Student: The target is a ParE-like toxin domain-containing protein from Cyanobacteriota, possibly just one domain of it: MKSFATADFWKAYAELSPEIKEQAQKAYQLWQENSLHPSLHFKKVGKNLWSARISGGYRALALKSGDDYYWIWIGNHDEYESFLN

The starting design is an 85-residue minibinder: MKIREIGENYVVAEFRDMDEVNDVFLALDRDFERRGHKPGTYVSAEVFIKDGRWFFRFYLSKKYKLPGLTPDTLAELLERLAREQ

Co-folded model of the target and the binder:
């Protein structure tokens, strides 16, 4: 399993506050150690689209291709719901 | 940022933290855009954590070739962009 972070992910990450950036780093470390950890709520939300919880108000999205994940976005819950619609 | 390995189609770099990574990735994307190239076309990066340290393996595309872009010149570009941040 390999994990990639795309240009779109980094653009979104740059807009986050320092507190949310720190939470994102912790969530990623946890995800790499155990993607099934209960606090991550890592789940399929579309055909190849997976969601992880960064915090109560923030989510990250990845595209799964084979056994690999491509993180494409991170942001607040309102923007996240727009992705799913 | 420190270059840790230069392979036949990749470069591995160690970053101090995710803010440094973010700055360098955005600078790399801007460098490609300034030259008329879409970000992500010629270079992709795998993220991995080893012993609590953050590493990125930058792969050169095998499908899309850019004259003058080799593992060595990519390493030099990354070092320059990192210094400019």
């Amino acid at each position: 399993m390999k994990s990639f972070a795309t240009a779109d992910f980094w653009k979104a990450y740059a807009e986050l506050s320092p507190e949310i950036k720190e939470q994102a780093q912790k969530a990623y470390q946890l995800w790499q150690e155990n993607s099934l950890h209960p606090s991550l709520h890592f789940k399929k939300v579309g055909k190849n689209l997976w969601s992880a919880r960064i915090s109560g108000g923030y989510r990250a999205l990845a595209l799964k291709s084979g056994d690999d994940y491509y993180w494409i976005w991170i942001g607040n819950h309102d923007e996240y719901e727009s992705f799913l619609n | 940022m420190k270059i840790r390995e230069i392979g036949e189609n990749y470069v591995v770099a160690e970053f101090r933290d995710m803010d440094e990574v973010n700055d360098v990735f955005l600078a790399l994307d801007r460098d490609f855009e300034r030259r008329g190239h879409k970000p992500g076309t010629y270079v992709s990066a795998e993220v991995f954590i080893k012993d609590g340290r953050w590493f990125f393996r930058f792969y050169l595309s095998k499908k899309y070739k850019l004259p003058g872009l080799t593992p060595d010149t990519l390493a030099e570009l990354l070092e320059r962009l990192a210094r400019e941040q």

Where do they meet?

Tutor: All the structures and binding effects here are computed, and none is measured. The binder's first helix surrounds target W10 with M18, V21, N22, F25 and L26, joined by F56 from strand 4. Binder strand 3 pairs with the target strand around S3, while binder I49 and W54 rest against the target helix carrying Y28 and Q29. Each variant is compared with the parent, the best design so far.

Student: Binder W54, on strand 4, lies against target Y28 and Q29. Should W54S be considered a gain-of-binding variant?

Tutor: No, it is predicted to lose a great deal of binding, and it has no reliable placement on the target. Serine is probably too small to cover the surface that the tryptophan ring covers.

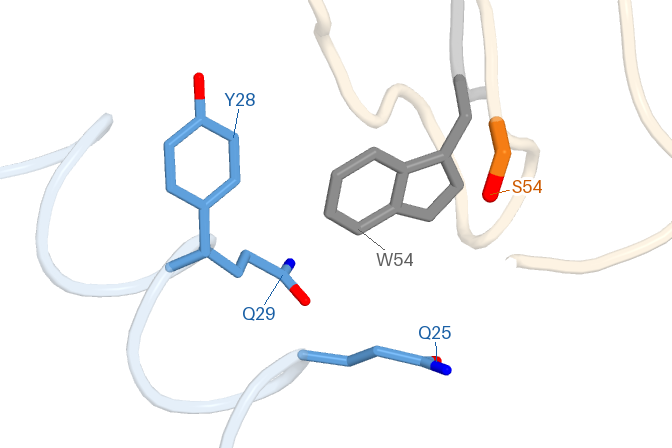
W54S beside target Q25, Y28 and Q29, with the old side chain gray, the new one orange and target residues blue. Throughout, dashed lines are the polar contacts of just the one model drawn; the text counts only contacts that most of the models share.

Student: Binder N22, in helix 1, hydrogen bonds to the backbone of target W10 and touches W10, Y13 and A14. Does N22W make this a weaker binder?

Tutor: Yes, far weaker by prediction, with no dependable bound structure. Tryptophan likely crowds a snug site and gives up the amide's hydrogen bond.

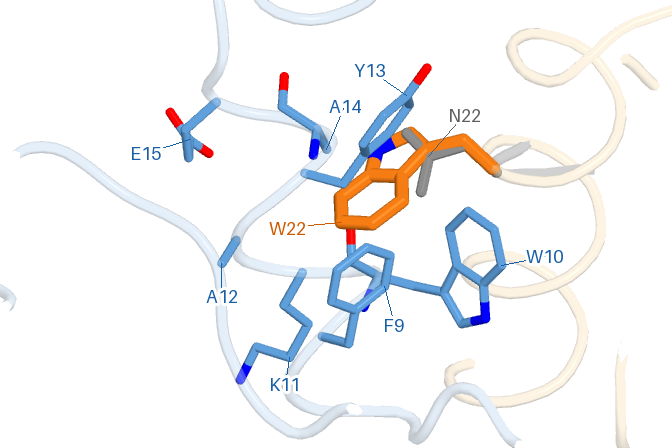
N22W laid onto the parent's pose, with target residues F9 through E15.

Student: Binder L26, in helix 1, contacts target W10 and K11. Binder I49, on strand 3, contacts target Y28, Q29 and Q32, and its backbone bonds to Q32. How would you rate L26F with I49V?

Tutor: Harmful, the predictions suggest, and the binding arrangement becomes uncertain. Phenylalanine may be too bulky, or valine too short, but this pair cannot tell us which matters.

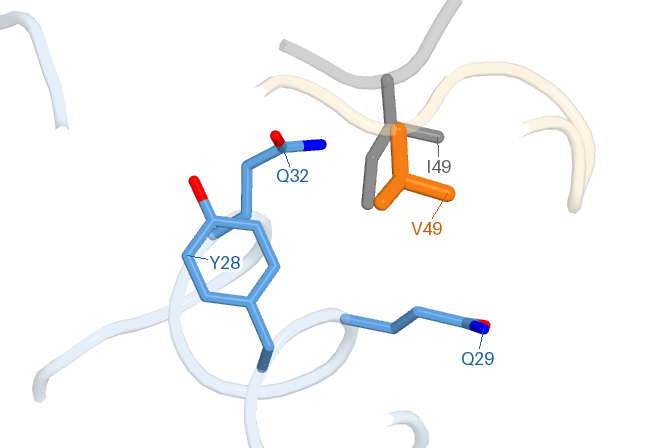
I49V with target Y28, Q29 and Q32.

Student: Back to binder W54, against target Y28 and Q29. In which direction does W54F shift affinity?

Tutor: Downward; predicted affinity drops sharply, and no trustworthy complex emerges. An aromatic ring alone seems insufficient. Phenylalanine lacks both the shape of tryptophan and its ring NH, and either could matter beside the target's glutamines.

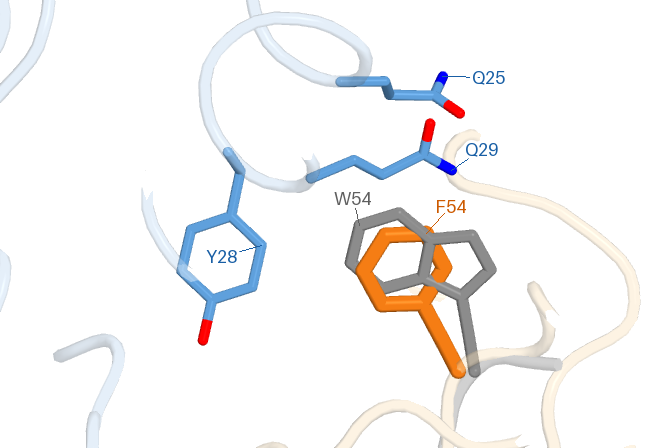
W54F laid onto the parent's pose, with target Q25, Y28 and Q29.

Student: Binder F25, in helix 1, leans on target W10. Would F25D hurt the binder's grip?

Tutor: Yes, it is expected to weaken binding severely, leaving the pose unresolved. Aspartate removes a broad nonpolar surface and presumably puts a charge where shedding water is costly.

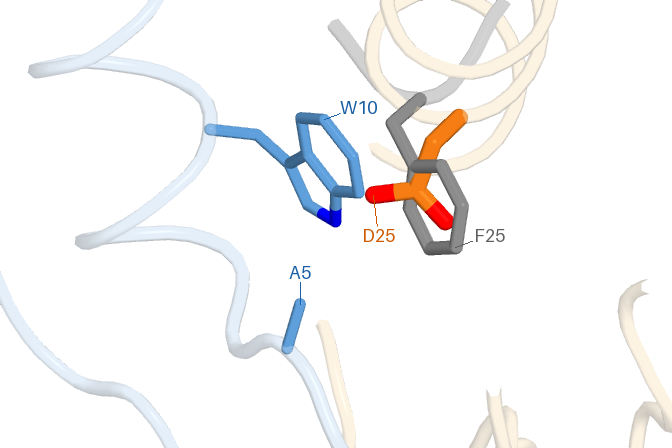
F25D with target A5 and W10.

Student: Binder D19, in helix 1, forms a salt bridge with target K21. Should D19N count as a gain-of-binding variant?

Tutor: Yes, the predicted gain is large, and it becomes the parent. N19 trades the salt bridge for a hydrogen bond to target Y13. Binder M18 adds contacts with target F9 and Y13 and a backbone hydrogen bond to Q25, although binder I49 loses touch with target Y28. The neutral amide may let this end of the helix settle closer.

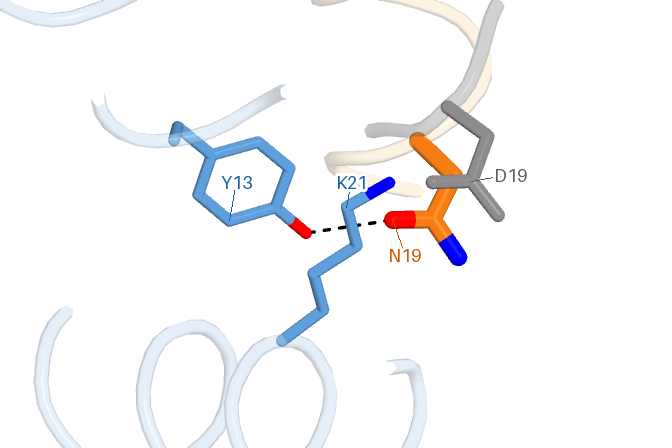
D19N with target Y13 and K21.

Student: Binder V21, in the same helix, sits against target W10. Does V21A make the binder weaker?

Tutor: No, it is modelled as stronger, and the mutation is carried forward. A21 only grazes W10, so added contact does not explain the gain. Alanine favors a helix more than branched valine does, and it may also leave W10 more room.

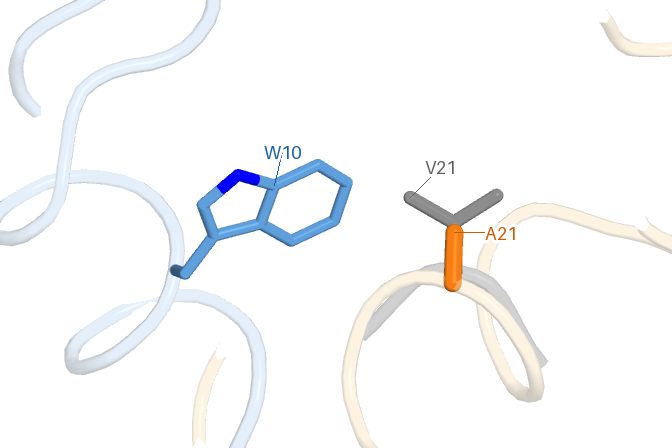
V21A with target W10.

Student: Binder M18, in helix 1, nestles among target F9, W10, Y13 and Q25, with its backbone bonded to Q25. How does M18E rate?

Tutor: Most likely very harmful to predicted binding, with no convincing docked position. Flexible, nonpolar methionine suits this aromatic pocket, whereas glutamate would probably bury an unpaired charge.

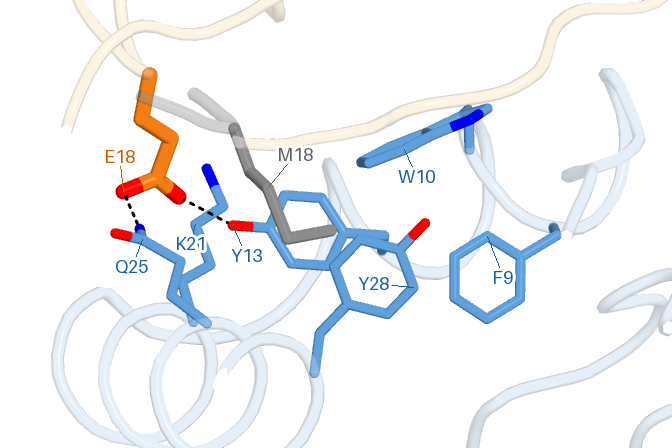
M18E with target F9, W10, Y13, K21, Q25 and Y28.

Student: Binder S44, on strand 3, just brushes target F4. Which way does S44R move affinity?

Tutor: Neither way; computed affinity is about unchanged, so the parent keeps serine. Arginine does reach across F4, but the cost of restraining a long, flexible side chain may cancel that benefit.

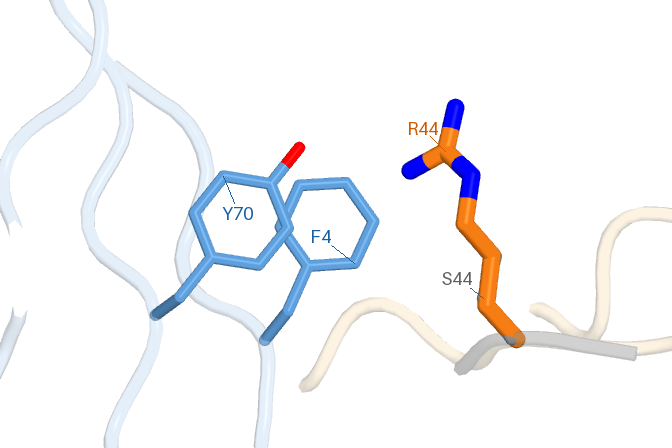
S44R with target F4 and Y70.

Student: Further along that strand, binder E46 lies against target K2 and F4. Would E46W hurt the grip?

Tutor: Yes, it is predicted to weaken binding. W46 touches the same two residues and binder V47 gains contact with target S3, but binder Y59 loses a hydrogen bond to target K2. Glutamate's negative charge plausibly suits that lysine better than a bulky ring does.

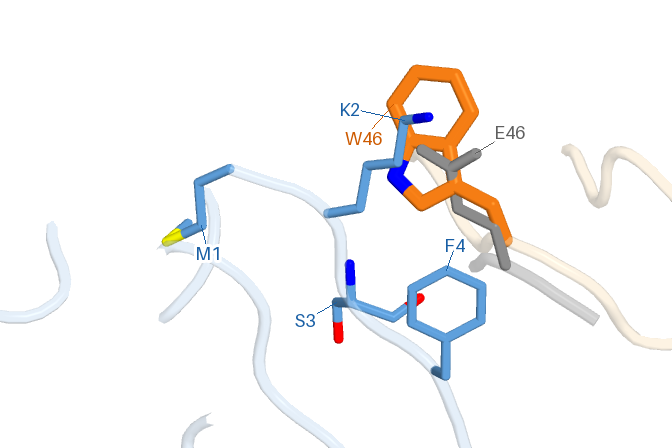
E46W with target M1, K2, S3 and F4.

Student: Consider binder M18 again, among target F9, W10, Y13 and Q25. Is M18N a gain-of-binding variant?

Tutor: No, modelled binding falls steeply, and the binder cannot be placed with confidence. Asparagine is neutral, so charge cannot explain both losses here. The pocket appears to need a long, nonpolar side chain.

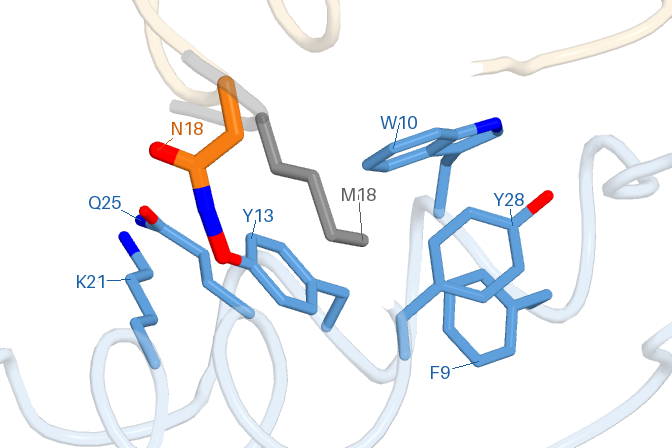
M18N with target F9, W10, Y13, K21, Q25 and Y28.

Student: Binder L26 touches target W10 and K11. Does L26F on its own make a weaker binder?

Tutor: Yes, much weaker in the prediction. F26 keeps the K11 contact but loses W10, suggesting that the flat ring cannot fit where leucine does. L26F may therefore have contributed to the loss seen alongside I49V, though that was on a different parent.

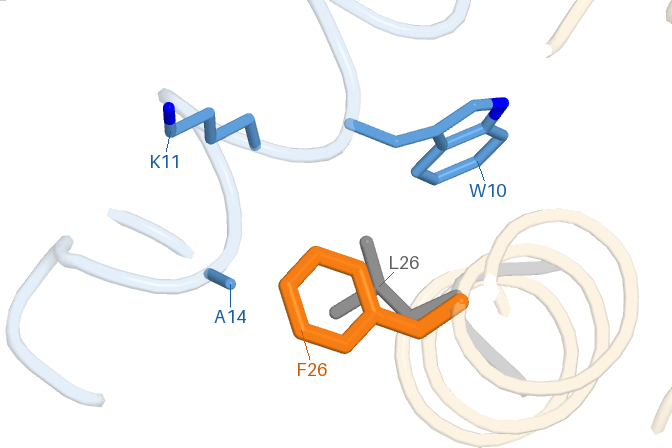
L26F with target W10, K11 and A14.

Student: In this parent, binder W54 contacts target Q25, Y28 and Q29. How would you rate W54H?

Tutor: Neutral for predicted binding, most likely, and W54 stays. H54 replaces the packing with a hydrogen bond to target Q25. Binder N19 switches from target Y13 to K21, binder F25 gains target T6 and A7, and binder M18 loses its F9 contact and Q25 bond. Histidine shares a ring NH with tryptophan, which may be why it is tolerated when serine and phenylalanine, on the earlier parent, are not.

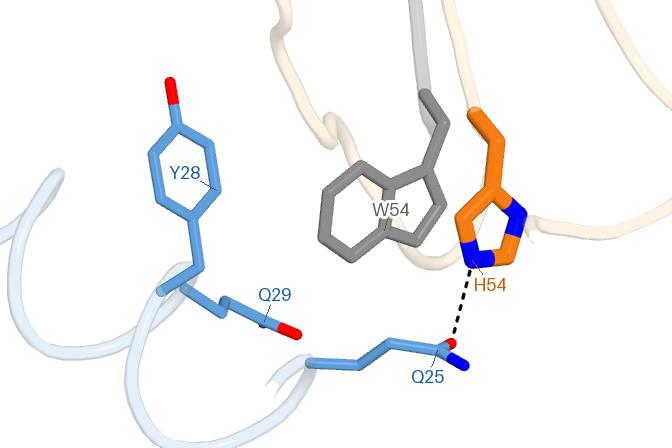
W54H with target Q25, Y28 and Q29.

Student: Binder F56, on strand 4, meets target W10. Predict the direction in which F56L shifts affinity.

Tutor: Upward; affinity is expected to rise, and this becomes the parent. L56 still meets W10, and binder F25 gains contact with target A7. The smaller nonpolar side chain may let its neighbors fit together better around W10.

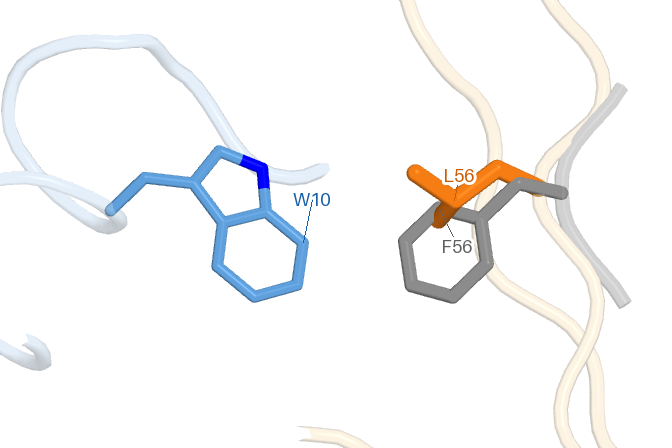
F56L with target W10.

Student: Binder F25 now touches target A7 and W10, while binder P39, in a loop, has no consistent target contact. Would F25Y with P39I hurt the grip?

Tutor: No, the pair is predicted to improve it, and both are kept. Y25 retains those contacts and hydrogen bonds to the backbone of A7, which I39 only skims. Binder D29 and E33 gain salt bridges with target K11, and binder S44 settles against target F4. The new hydroxyl or an altered loop could be responsible, so neither mutation earns the credit alone.

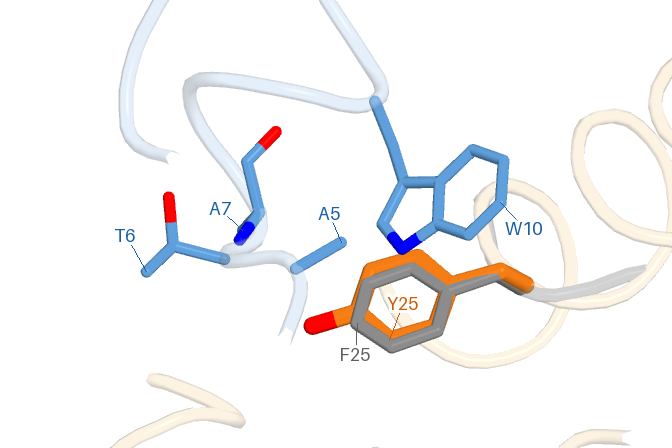
F25Y with target A5, T6, A7 and W10.

Student: Binder D29, in helix 1, pairs with target K11, and binder L56 touches target W10. Should D29A with L56R be considered a gain-of-binding variant?

Tutor: No, the computed loss is large, with no well-defined complex. Alanine cannot form the salt bridge, and arginine brings charge into the nonpolar cluster around W10. Either or both could cause the loss.

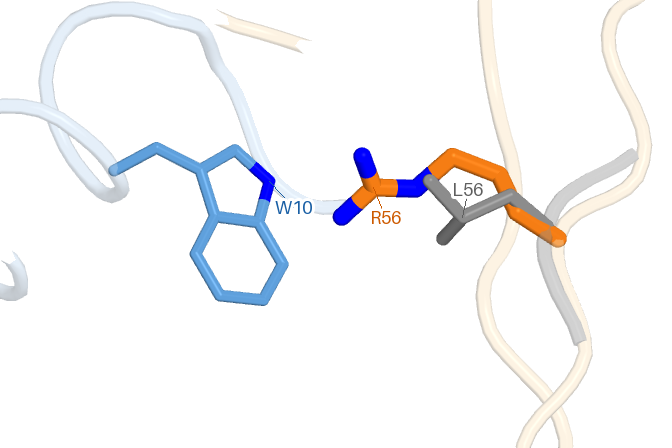
L56R with target W10.

Student: Binder Y25 rests on target A7 and W10 and bonds to the A7 backbone. Does Y25V make this a weaker binder?

Tutor: No, predicted binding is about unchanged, and the parent keeps tyrosine. V25 loses A7 but still touches W10. Binder A21 and W54 gain contacts with target W10 and Q29, respectively, while binder V47 loses a backbone hydrogen bond to target Q32. Taken with F25D, this suggests that nonpolar contact with W10 matters more here than the ring or its hydroxyl.

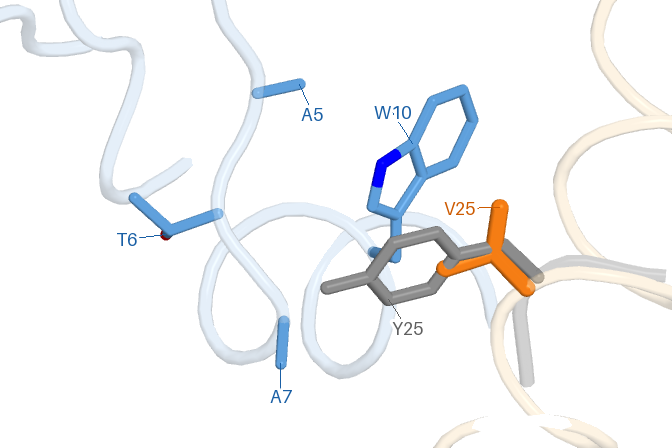
Y25V with target A5, T6, A7 and W10.

Student: Which design comes out best overall?

Tutor: The one carrying D19N, V21A, F25Y, P39I and F56L. It is predicted to bind far better than the start, with a confidently modelled interface: MKIREIGENYVVAEFRDMNEANDVYLALDRDFERRGHKIGTYVSAEVFIKDGRWFLRFYLSKKYKLPGLTPDTLAELLERLAREQ

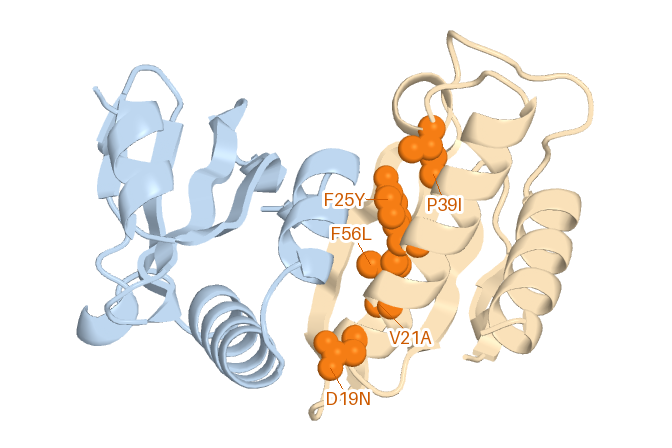
The final complex, with the target pale blue, the binder pale orange and side chains that differ from the start as orange spheres.

Student: So what does this target want from a binder?

Tutor: The predictions favor a closely fitted, nonpolar surround for target W10. On the binder, that means methionine at 18, leucine at 26 and 56, and a side chain with nonpolar surface, such as tyrosine or valine, at 25. Smaller can be better, as with alanine at 21. Asparagines at 19 and 22 supply hydrogen bonds to target Y13, Q25 and the W10 backbone.

Around that core, the favored design pairs the backbone of binder A45 and V47 with target A5 and S3. Binder E46 and Y59 cover target K2 and F4, and binder D29 and E33 offer negative charges to target K11. Binder I49 and W54 hold the target helix around Y28, and position 54 seems to need a ring bearing an NH.

The predictions argue against charged or short polar residues at 18, aspartate at 25, bulky rings at 22, 26 and 46, and serine or phenylalanine at 54. They also disfavor arginine at 56 combined with loss of the acid at 29.